# Shaping a minibinder for TrmO

The target is TrmO, a bacterial tRNA (N6-threonylcarbamoyladenosine(37)-N6)-methyltransferase. The site consists mostly of loops, mixing hydrophobic side chains with charged ones.

Target sequence: MFDVYPIGYVRKLDESRSEIELLPRFSEALKGVDRMEHLLILFWMHRFTPSHRRMMQVHPRGDTTREKLGVFALRSPMRPNPIGVTRVKLIEVRGNRLLVEGLDALDGSPVIDIKSG

Starting binder, 92 residues: GSEFVELLKELREAVEKGITPPVKRVKDENGRPILKVTFSDGTIRRVSYSNPNLATLLLQIMGSLPGDDEDYYPDPEVALEFLNEIIEEASQ

Folding the sequences together gives this model.
Amino acid sequence: MFDVYPIGYVRKLDESRSEIELLPRFSEALKGVDRMEHLLILFWMHRFTPSHRRMMQVHPRGDTTREKLGVFALRSPMRPNPIGVTRVKLIEVRGNRLLVEGLDALDGSPVIDIKSG
Amino acid sequence: GSEFVELLKELREAVEKGITPPVKRVKDENGRPILKVTFSDGTIRRVSYSNPNLATLLLQIMGSLPGDDEDYYPDPEVALEFLNEIIEEASQ
């Protein structure tokens, strides 16, 4: 069995800012993060359904006059694992909460990983 | 508000005709995020929005990365599905 689990969740604050709240058991992983100017946030695009996740080929730009391409040749959210990846500006670390700018994740999105950016 | 819903309806009409114009998030003259859509007839819509979450969903399904025209989004049926959902939510 292969599992991926959330390390935290997104709370969208306004047009540009979001807060990521880590689950308490991952708080120790934030040591040194406050020194970073940017982070890479990997999040799950959780509103896409199982039928969307089974689409292996799509028309580029939704243009049905074009030949379908495999989703791995594209950045379509239609894919087996709808992982979003966004480089964000780190504004503040407060306990297990990160205030970031530029995260294009939906409110409530599970965060699955954070990397230095 | 109502400009965002009107944009969504224009997008839906285009998609129903088999034309899926790319949607981009850009900044206006004051540095505020807005949506920019360039339709096939050359019309450009620049629309502010008040619900960042709905704008984010729209961008996930119809958006492109800045400076990259190779971003792709779903087939028209999926685009219509999400457009109808966003219009319904934005109209509440």

All structures and binding outcomes here are computed, and none has been measured. Each mutant is built on the best design so far, called the baseline, and compared with it. Changes always refer to the binder.

## 1. What does p.Asp71Pro + p.Glu81Tyr do?

The mutant ranks about the same, so the baseline stays. Loop position 71 only grazes the target with either residue. In helix 3, Tyr81 trades glutamate's hydrogen bond to target His52 for packing against target His52 and Thr49.

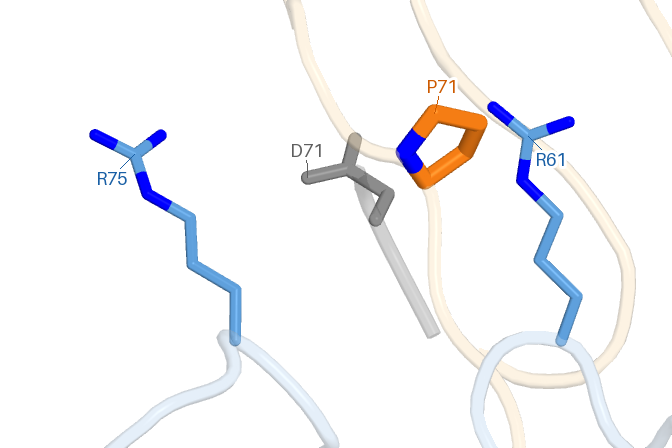
The p.Asp71Pro change near target Arg61 and Arg75, with the old side chain gray, the new one orange and target residues blue. In every panel, a dashed line is a polar contact in that particular model; the text counts only contacts that most of the models share.

## 2. How does p.Asn53Asp + p.Gln60Ala + p.Glu85Ala fare?

Predicted binding is weaker, and no reliable complex emerges. In the baseline, Asn53 and Gln60 of helix 2 hydrogen-bond to the backbone of target Asp107 and Asp104, respectively, while Glu85 pairs with target Arg47. Disturbing these polar links together may be too much.

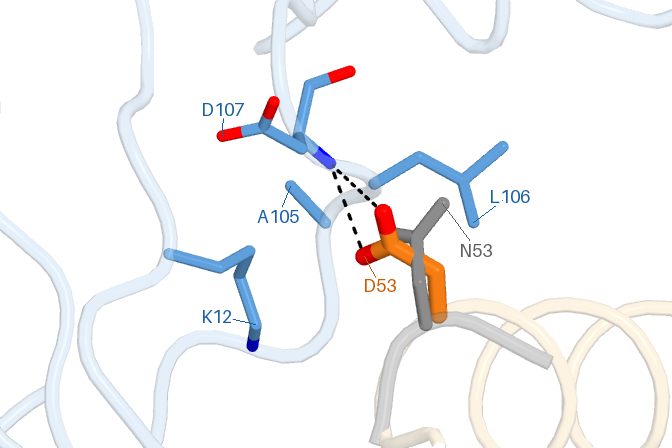
The p.Asn53Asp change beside target Lys12, Leu106 and Asp107.

## 3. What follows from p.Thr56Gln?

The rank holds level, and threonine stays. In helix 2, Thr56 packs against target Lys12, Asp104, Ala105 and Leu106. Glutamine hydrogen-bonds to the Asp104 backbone but lets go of Lys12 and Ala105, apparently an even exchange.

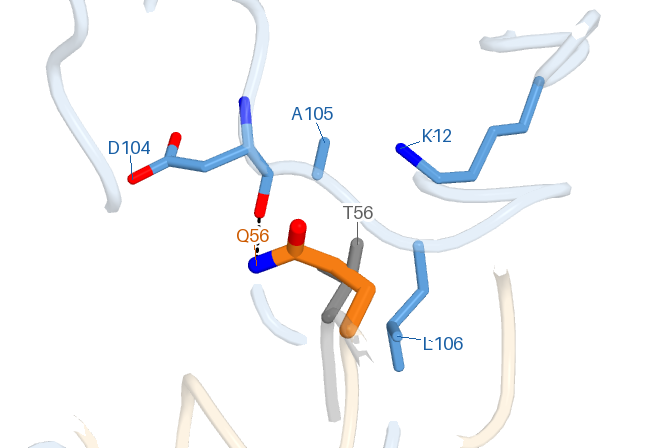
The p.Thr56Gln change among target Lys12, Asp104, Ala105 and Leu106.

## 4. Where does p.Tyr49His + p.Asn53Phe + p.Asp68Tyr rank?

It ranks lower, with no dependable placement on the target. Baseline Tyr49 rests on target Glu15, and Asp68 has no steady partner. Phenylalanine cannot reproduce Asn53's side-chain hydrogen bond to the target Asp107 backbone, one possible cause.

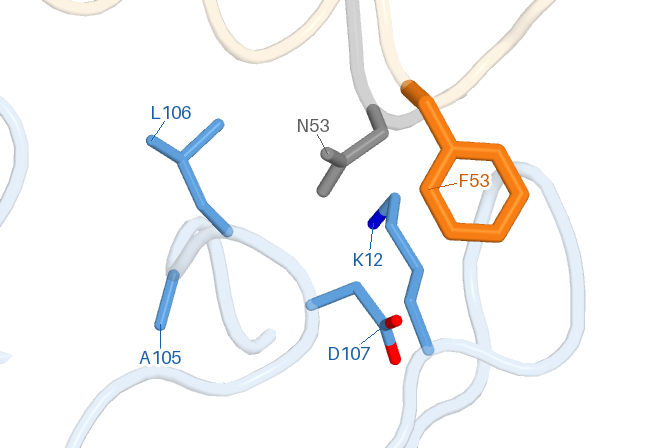
The p.Asn53Phe change near target Lys12, Leu106 and Asp107.

## 5. What comes of p.Leu57Tyr + p.Asp69Arg + p.Tyr72Gln?

Predicted binding is essentially unchanged, and the baseline stands. Tyr57 in helix 2 keeps leucine's contact with target Leu106 and adds target Arg47. Loop residue Arg69, however, brings positive charge near target Arg75, perhaps offsetting that gain. Position 72 remains peripheral.

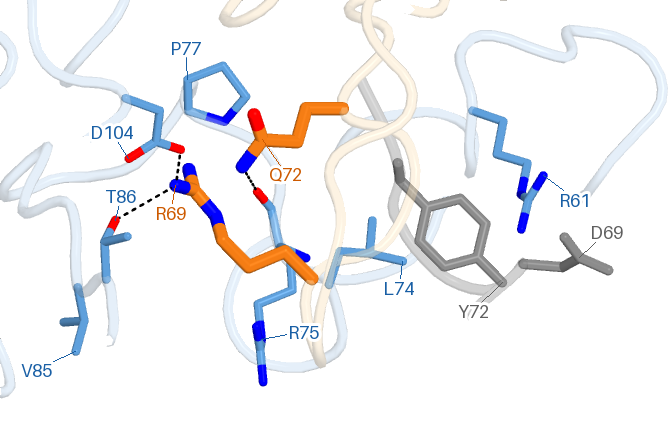
The p.Tyr72Gln and p.Asp69Arg changes around target Arg61, Arg75 and Pro77.

## 6. How does p.Gln60Trp + p.Leu65Lys compare?

This mutant ranks higher and becomes the baseline. Gln60 packs on target Met45 and hydrogen-bonds to the target Asp104 backbone. Tryptophan keeps both interactions while spreading across target Phe43, Arg47, Phe48, Ala105 and Leu106. Its broad ring and NH donor suit a hydrophobic patch with a backbone acceptor nearby.

Lys65 gives up leucine's packing on target Arg75 and only brushes target Asp104. Trp60 is therefore the likelier contributor, although the pair is not separated.

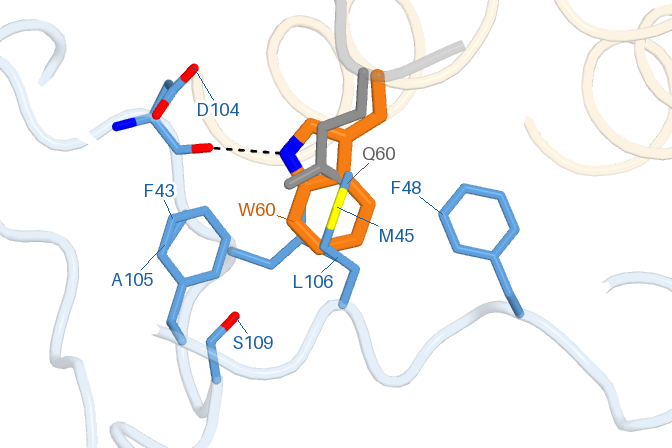
The p.Gln60Trp change among target Phe43, Met45, Phe48, Asp104 and Leu106.

## 7. What is the effect of p.Pro74Ala?

Predicted binding is stronger, and Ala74 joins the baseline. Like proline, alanine touches target Gly62 and Met78 only lightly, though it also grazes target Ser76 and Pro77. Neighboring Tyr73 gains a backbone hydrogen bond to target Ser76, and binder Thr20 settles on target Gly62. Removing proline's constraint may let the loop fit better.

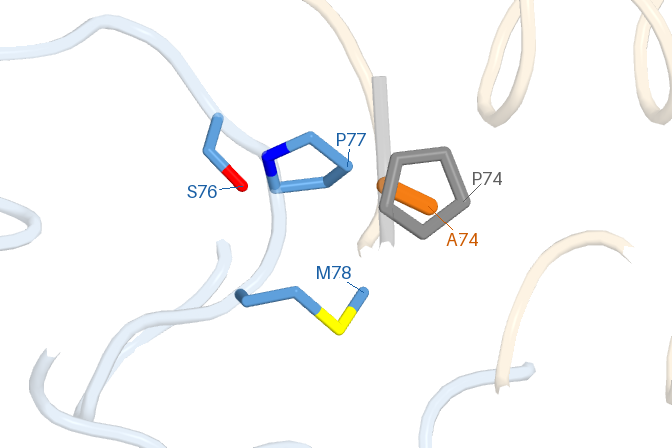
The p.Pro74Ala change beside target Ser76, Pro77 and Met78.

## 8. What happens with p.Glu70Leu?

The ranking barely moves, so Glu70 remains. This loop position exchanges a salt bridge with target Arg66 for packing on target Arg75. New salt bridges elsewhere, including binder Asp71 to target Arg61, may compensate.

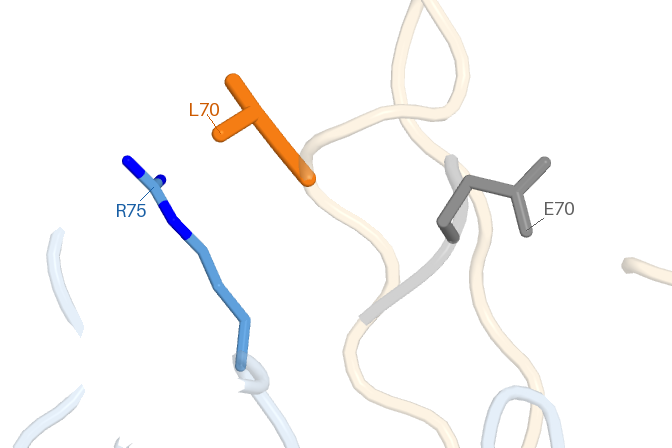
The p.Glu70Leu change by target Arg75, with the old binder laid onto the new pose.

## 9. How does p.Asn53Glu turn out?

It ties with the baseline and is not adopted. Glutamate preserves the packing on target Leu106 and the hydrogen bond to the target Asp107 backbone, adding packing on target Lys12 and Asp107. Negative charge is thus tolerated here, at least on this longer side chain.

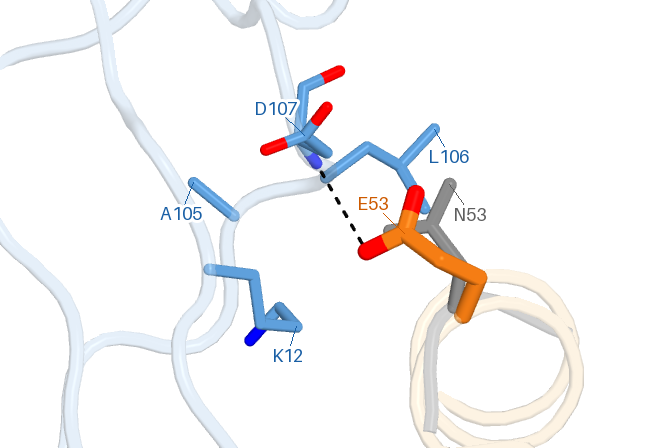
The p.Asn53Glu change near target Lys12, Leu106 and Asp107.

## 10. What does p.Trp60Phe + p.Ala74Phe + p.Asp75Glu bring?

Predicted binding weakens. Phe60 still occupies the hydrophobic patch, but loses target Arg47, Ala105 and the hydrogen bond to the Asp104 backbone. In the loop, Phe74 forms a backbone hydrogen bond with target Gly62, while Glu75 reaches beyond target Met55 to Val58 and His59. The losses at position 60 plausibly outweigh these additions.

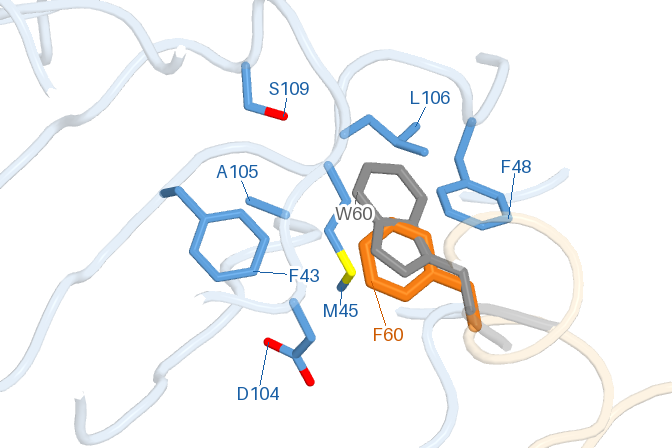
The p.Trp60Phe change among target Phe43, Met45, Phe48 and Asp104.

## 11. Where does p.Glu81Phe land?

Phenylalanine ranks lower and is dropped. It packs on target His52 in place of glutamate's hydrogen bond. Since tyrosine is tolerated in mutant 1, alongside another change, this position may prefer some polarity to a purely hydrophobic ring.

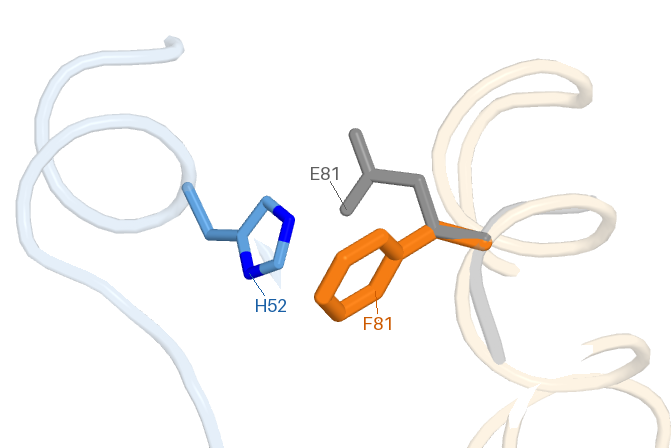
The p.Glu81Phe change next to target His52.

## 12. What results from p.Pro52Phe + p.Thr56Leu + p.Val78Ala?

The mutant ranks far lower. In helix 2, position 52 moves from target Asp14 and Glu15 to Lys12, and Leu56 loses target Lys12 and Ala105. In helix 3, Ala78 retains target Met78 but no longer reaches target His52 or Met55. Thinner packing on both helices probably explains the fall.

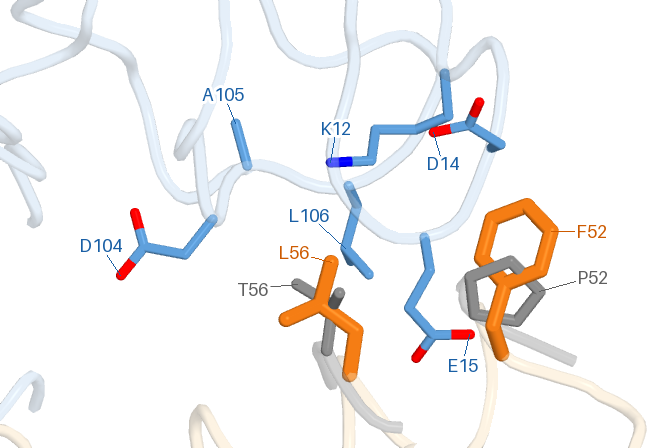
The p.Thr56Leu and p.Pro52Phe changes near target Lys12, Asp14, Glu15 and Leu106.

## 13. How does p.Thr20Glu + p.Pro52Ile + p.Tyr73Arg perform?

Predicted binding is much weaker, without a trustworthy pose. In the baseline, loop residues Thr20 and Tyr73 hydrogen-bond to target Gly62 and Arg61, respectively, and Pro52 rests on target Asp14 and Glu15. An arginine facing target Arg61 could be repelled, though any of the changes may contribute.

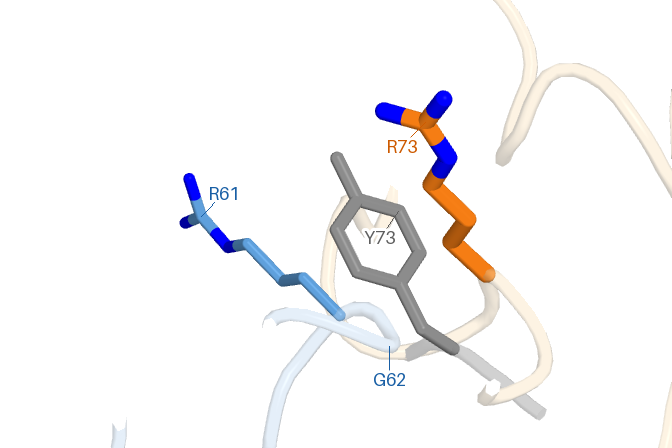
The p.Tyr73Arg change beside target Arg61 and Gly62.

## 14. What does p.Tyr49Ala + p.Thr56Lys + p.Glu70Asp yield?

It ranks below the baseline. Ala49 loses target Glu15, and the shorter Asp70 loses the salt bridge to target Arg66. Lys56 leaves threonine's place against target Leu106 and its neighbors for target Leu13 and Ser18. Each change surrenders an existing interaction, so the cost may be shared.

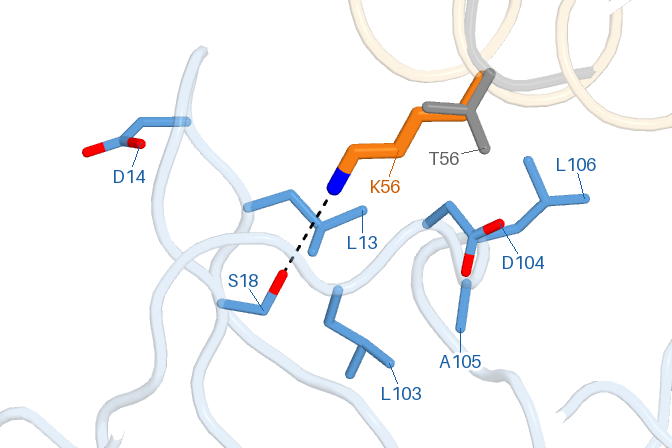
The p.Thr56Lys change with target Leu13, Ser18, Asp104 and Leu106.

## 15. How does p.Glu70Asp + p.Val78Phe rank?

It falls far lower, and the binder cannot be placed with confidence. Baseline Val78 fits against target His52, Met55 and Met78, where phenylalanine may be too bulky. Asp70, which lacks Glu70's salt bridge to target Arg66 in mutant 14, may add to the loss.

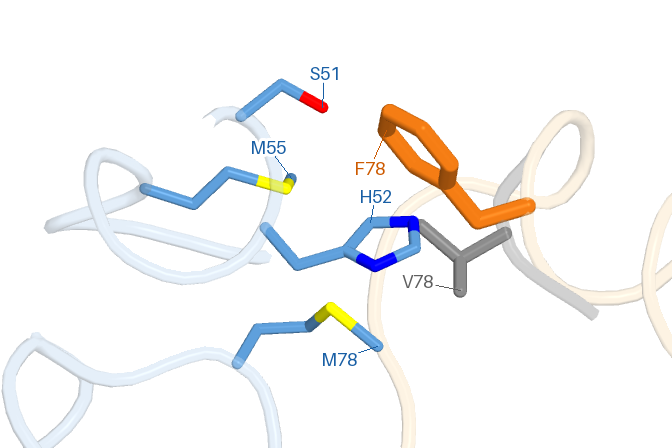
The p.Val78Phe change among target His52, Met55 and Met78.

## 16. What is the outcome of p.Pro52Lys + p.Glu85Gln?

Weaker binding is predicted. Lys52 keeps target Asp14 but swaps target Glu15 for the like-charged Lys12. In helix 3, Gln85 reduces the salt bridge with target Arg47 to a hydrogen bond. Less favorable charge pairing may outweigh binder Lys65's new hydrogen bonds to target Val85 and Thr86.

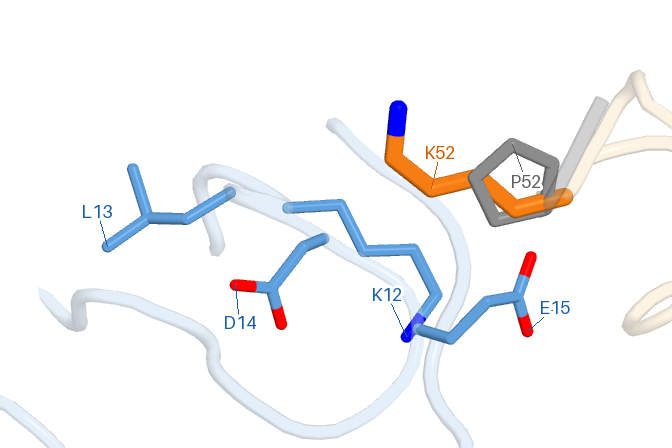
The p.Pro52Lys change near target Lys12, Asp14 and Glu15.

## 17. What does p.Arg25Phe + p.Tyr73Arg + p.Ala74Lys produce?

The rank drops steeply, and no convincing complex forms. Baseline Arg25, in strand 1, hardly meets target Glu15. Replacing Tyr73 and Ala74 adds positive charge to a loop facing target Arg61. Arg73 also appears in mutant 13, which makes it a suspect, though it is never tested alone.

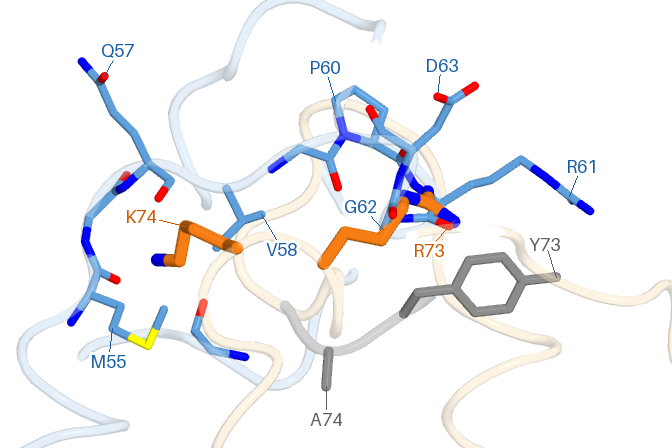
The p.Ala74Lys and p.Tyr73Arg changes near target Arg61, Gly62 and Met78, with the mutant laid onto the earlier design's pose.

## 18. Where does p.Arg25Trp + p.Tyr73His + p.Glu81Asp place?

It ranks far higher and becomes the baseline. Where arginine only skims target Glu15, Trp25 packs on target Gly102, Leu103 and Asp104. His73 keeps tyrosine's packing on target Arg61 and its backbone link to target Ser76, and now hydrogen-bonds to the Arg61 backbone. Asp81 has no steady contact, so the bond to target His52 appears dispensable.

Nearby, binder Lys27 pairs with target Glu101, and binder Gly18 makes a backbone hydrogen bond with target Thr64. The wider interface plausibly explains the gain, but no change can be credited alone.

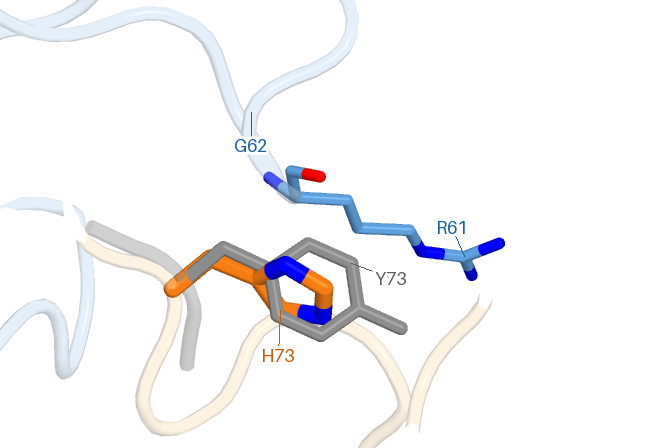
The p.Tyr73His change beside target Arg61 and Gly62.

## What does this target want from a binder?

Mutant 18 is the best design overall, ranking far above the start with a confidently predicted interface. It carries p.Arg25Trp + p.Gln60Trp + p.Leu65Lys + p.Tyr73His + p.Pro74Ala + p.Glu81Asp.

Final sequence: GSEFVELLKELREAVEKGITPPVKWVKDENGRPILKVTFSDGTIRRVSYSNPNLATLLLWIMGSKPGDDEDYHADPEVALDFLNEIIEEASQ

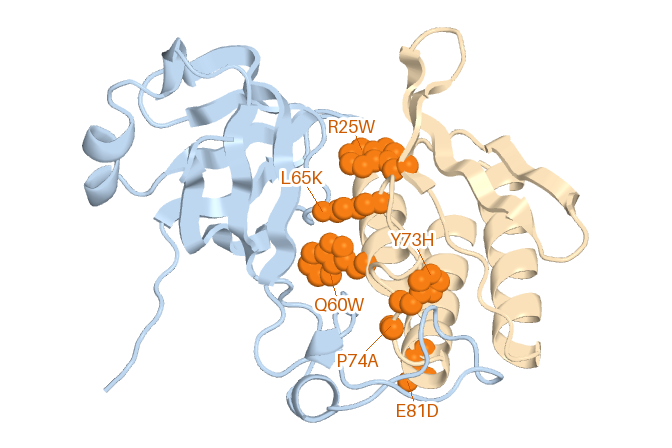
The final complex, with the target pale blue, the binder pale orange and side chains that differ from the start as orange spheres.

The predictions favor a central tryptophan at binder position 60, covering target Phe43, Met45, Phe48 and Leu106 while hydrogen-bonding to the Asp104 backbone. Trp25 extends the packing to target Gly102 and Leu103. Along helix 2, they favor keeping Pro52 and polar residues at 53 (asparagine or glutamate) and 56 (threonine or glutamine).

Near target Arg61, the preferred loop has a hydrogen-bonding ring at 73 and alanine rather than proline at 74. Helix 3 does best with medium-sized Val78 against target Met78 and acidic Glu85 opposite target Arg47.

The predictions disfavor phenylalanine at 81. More tentatively, because these changes come in combinations, they argue against positive charge at 73 and 74, shrinking or enlarging Val78, replacing Pro52, and removing the hydrogen-bonding group at 53 or 60.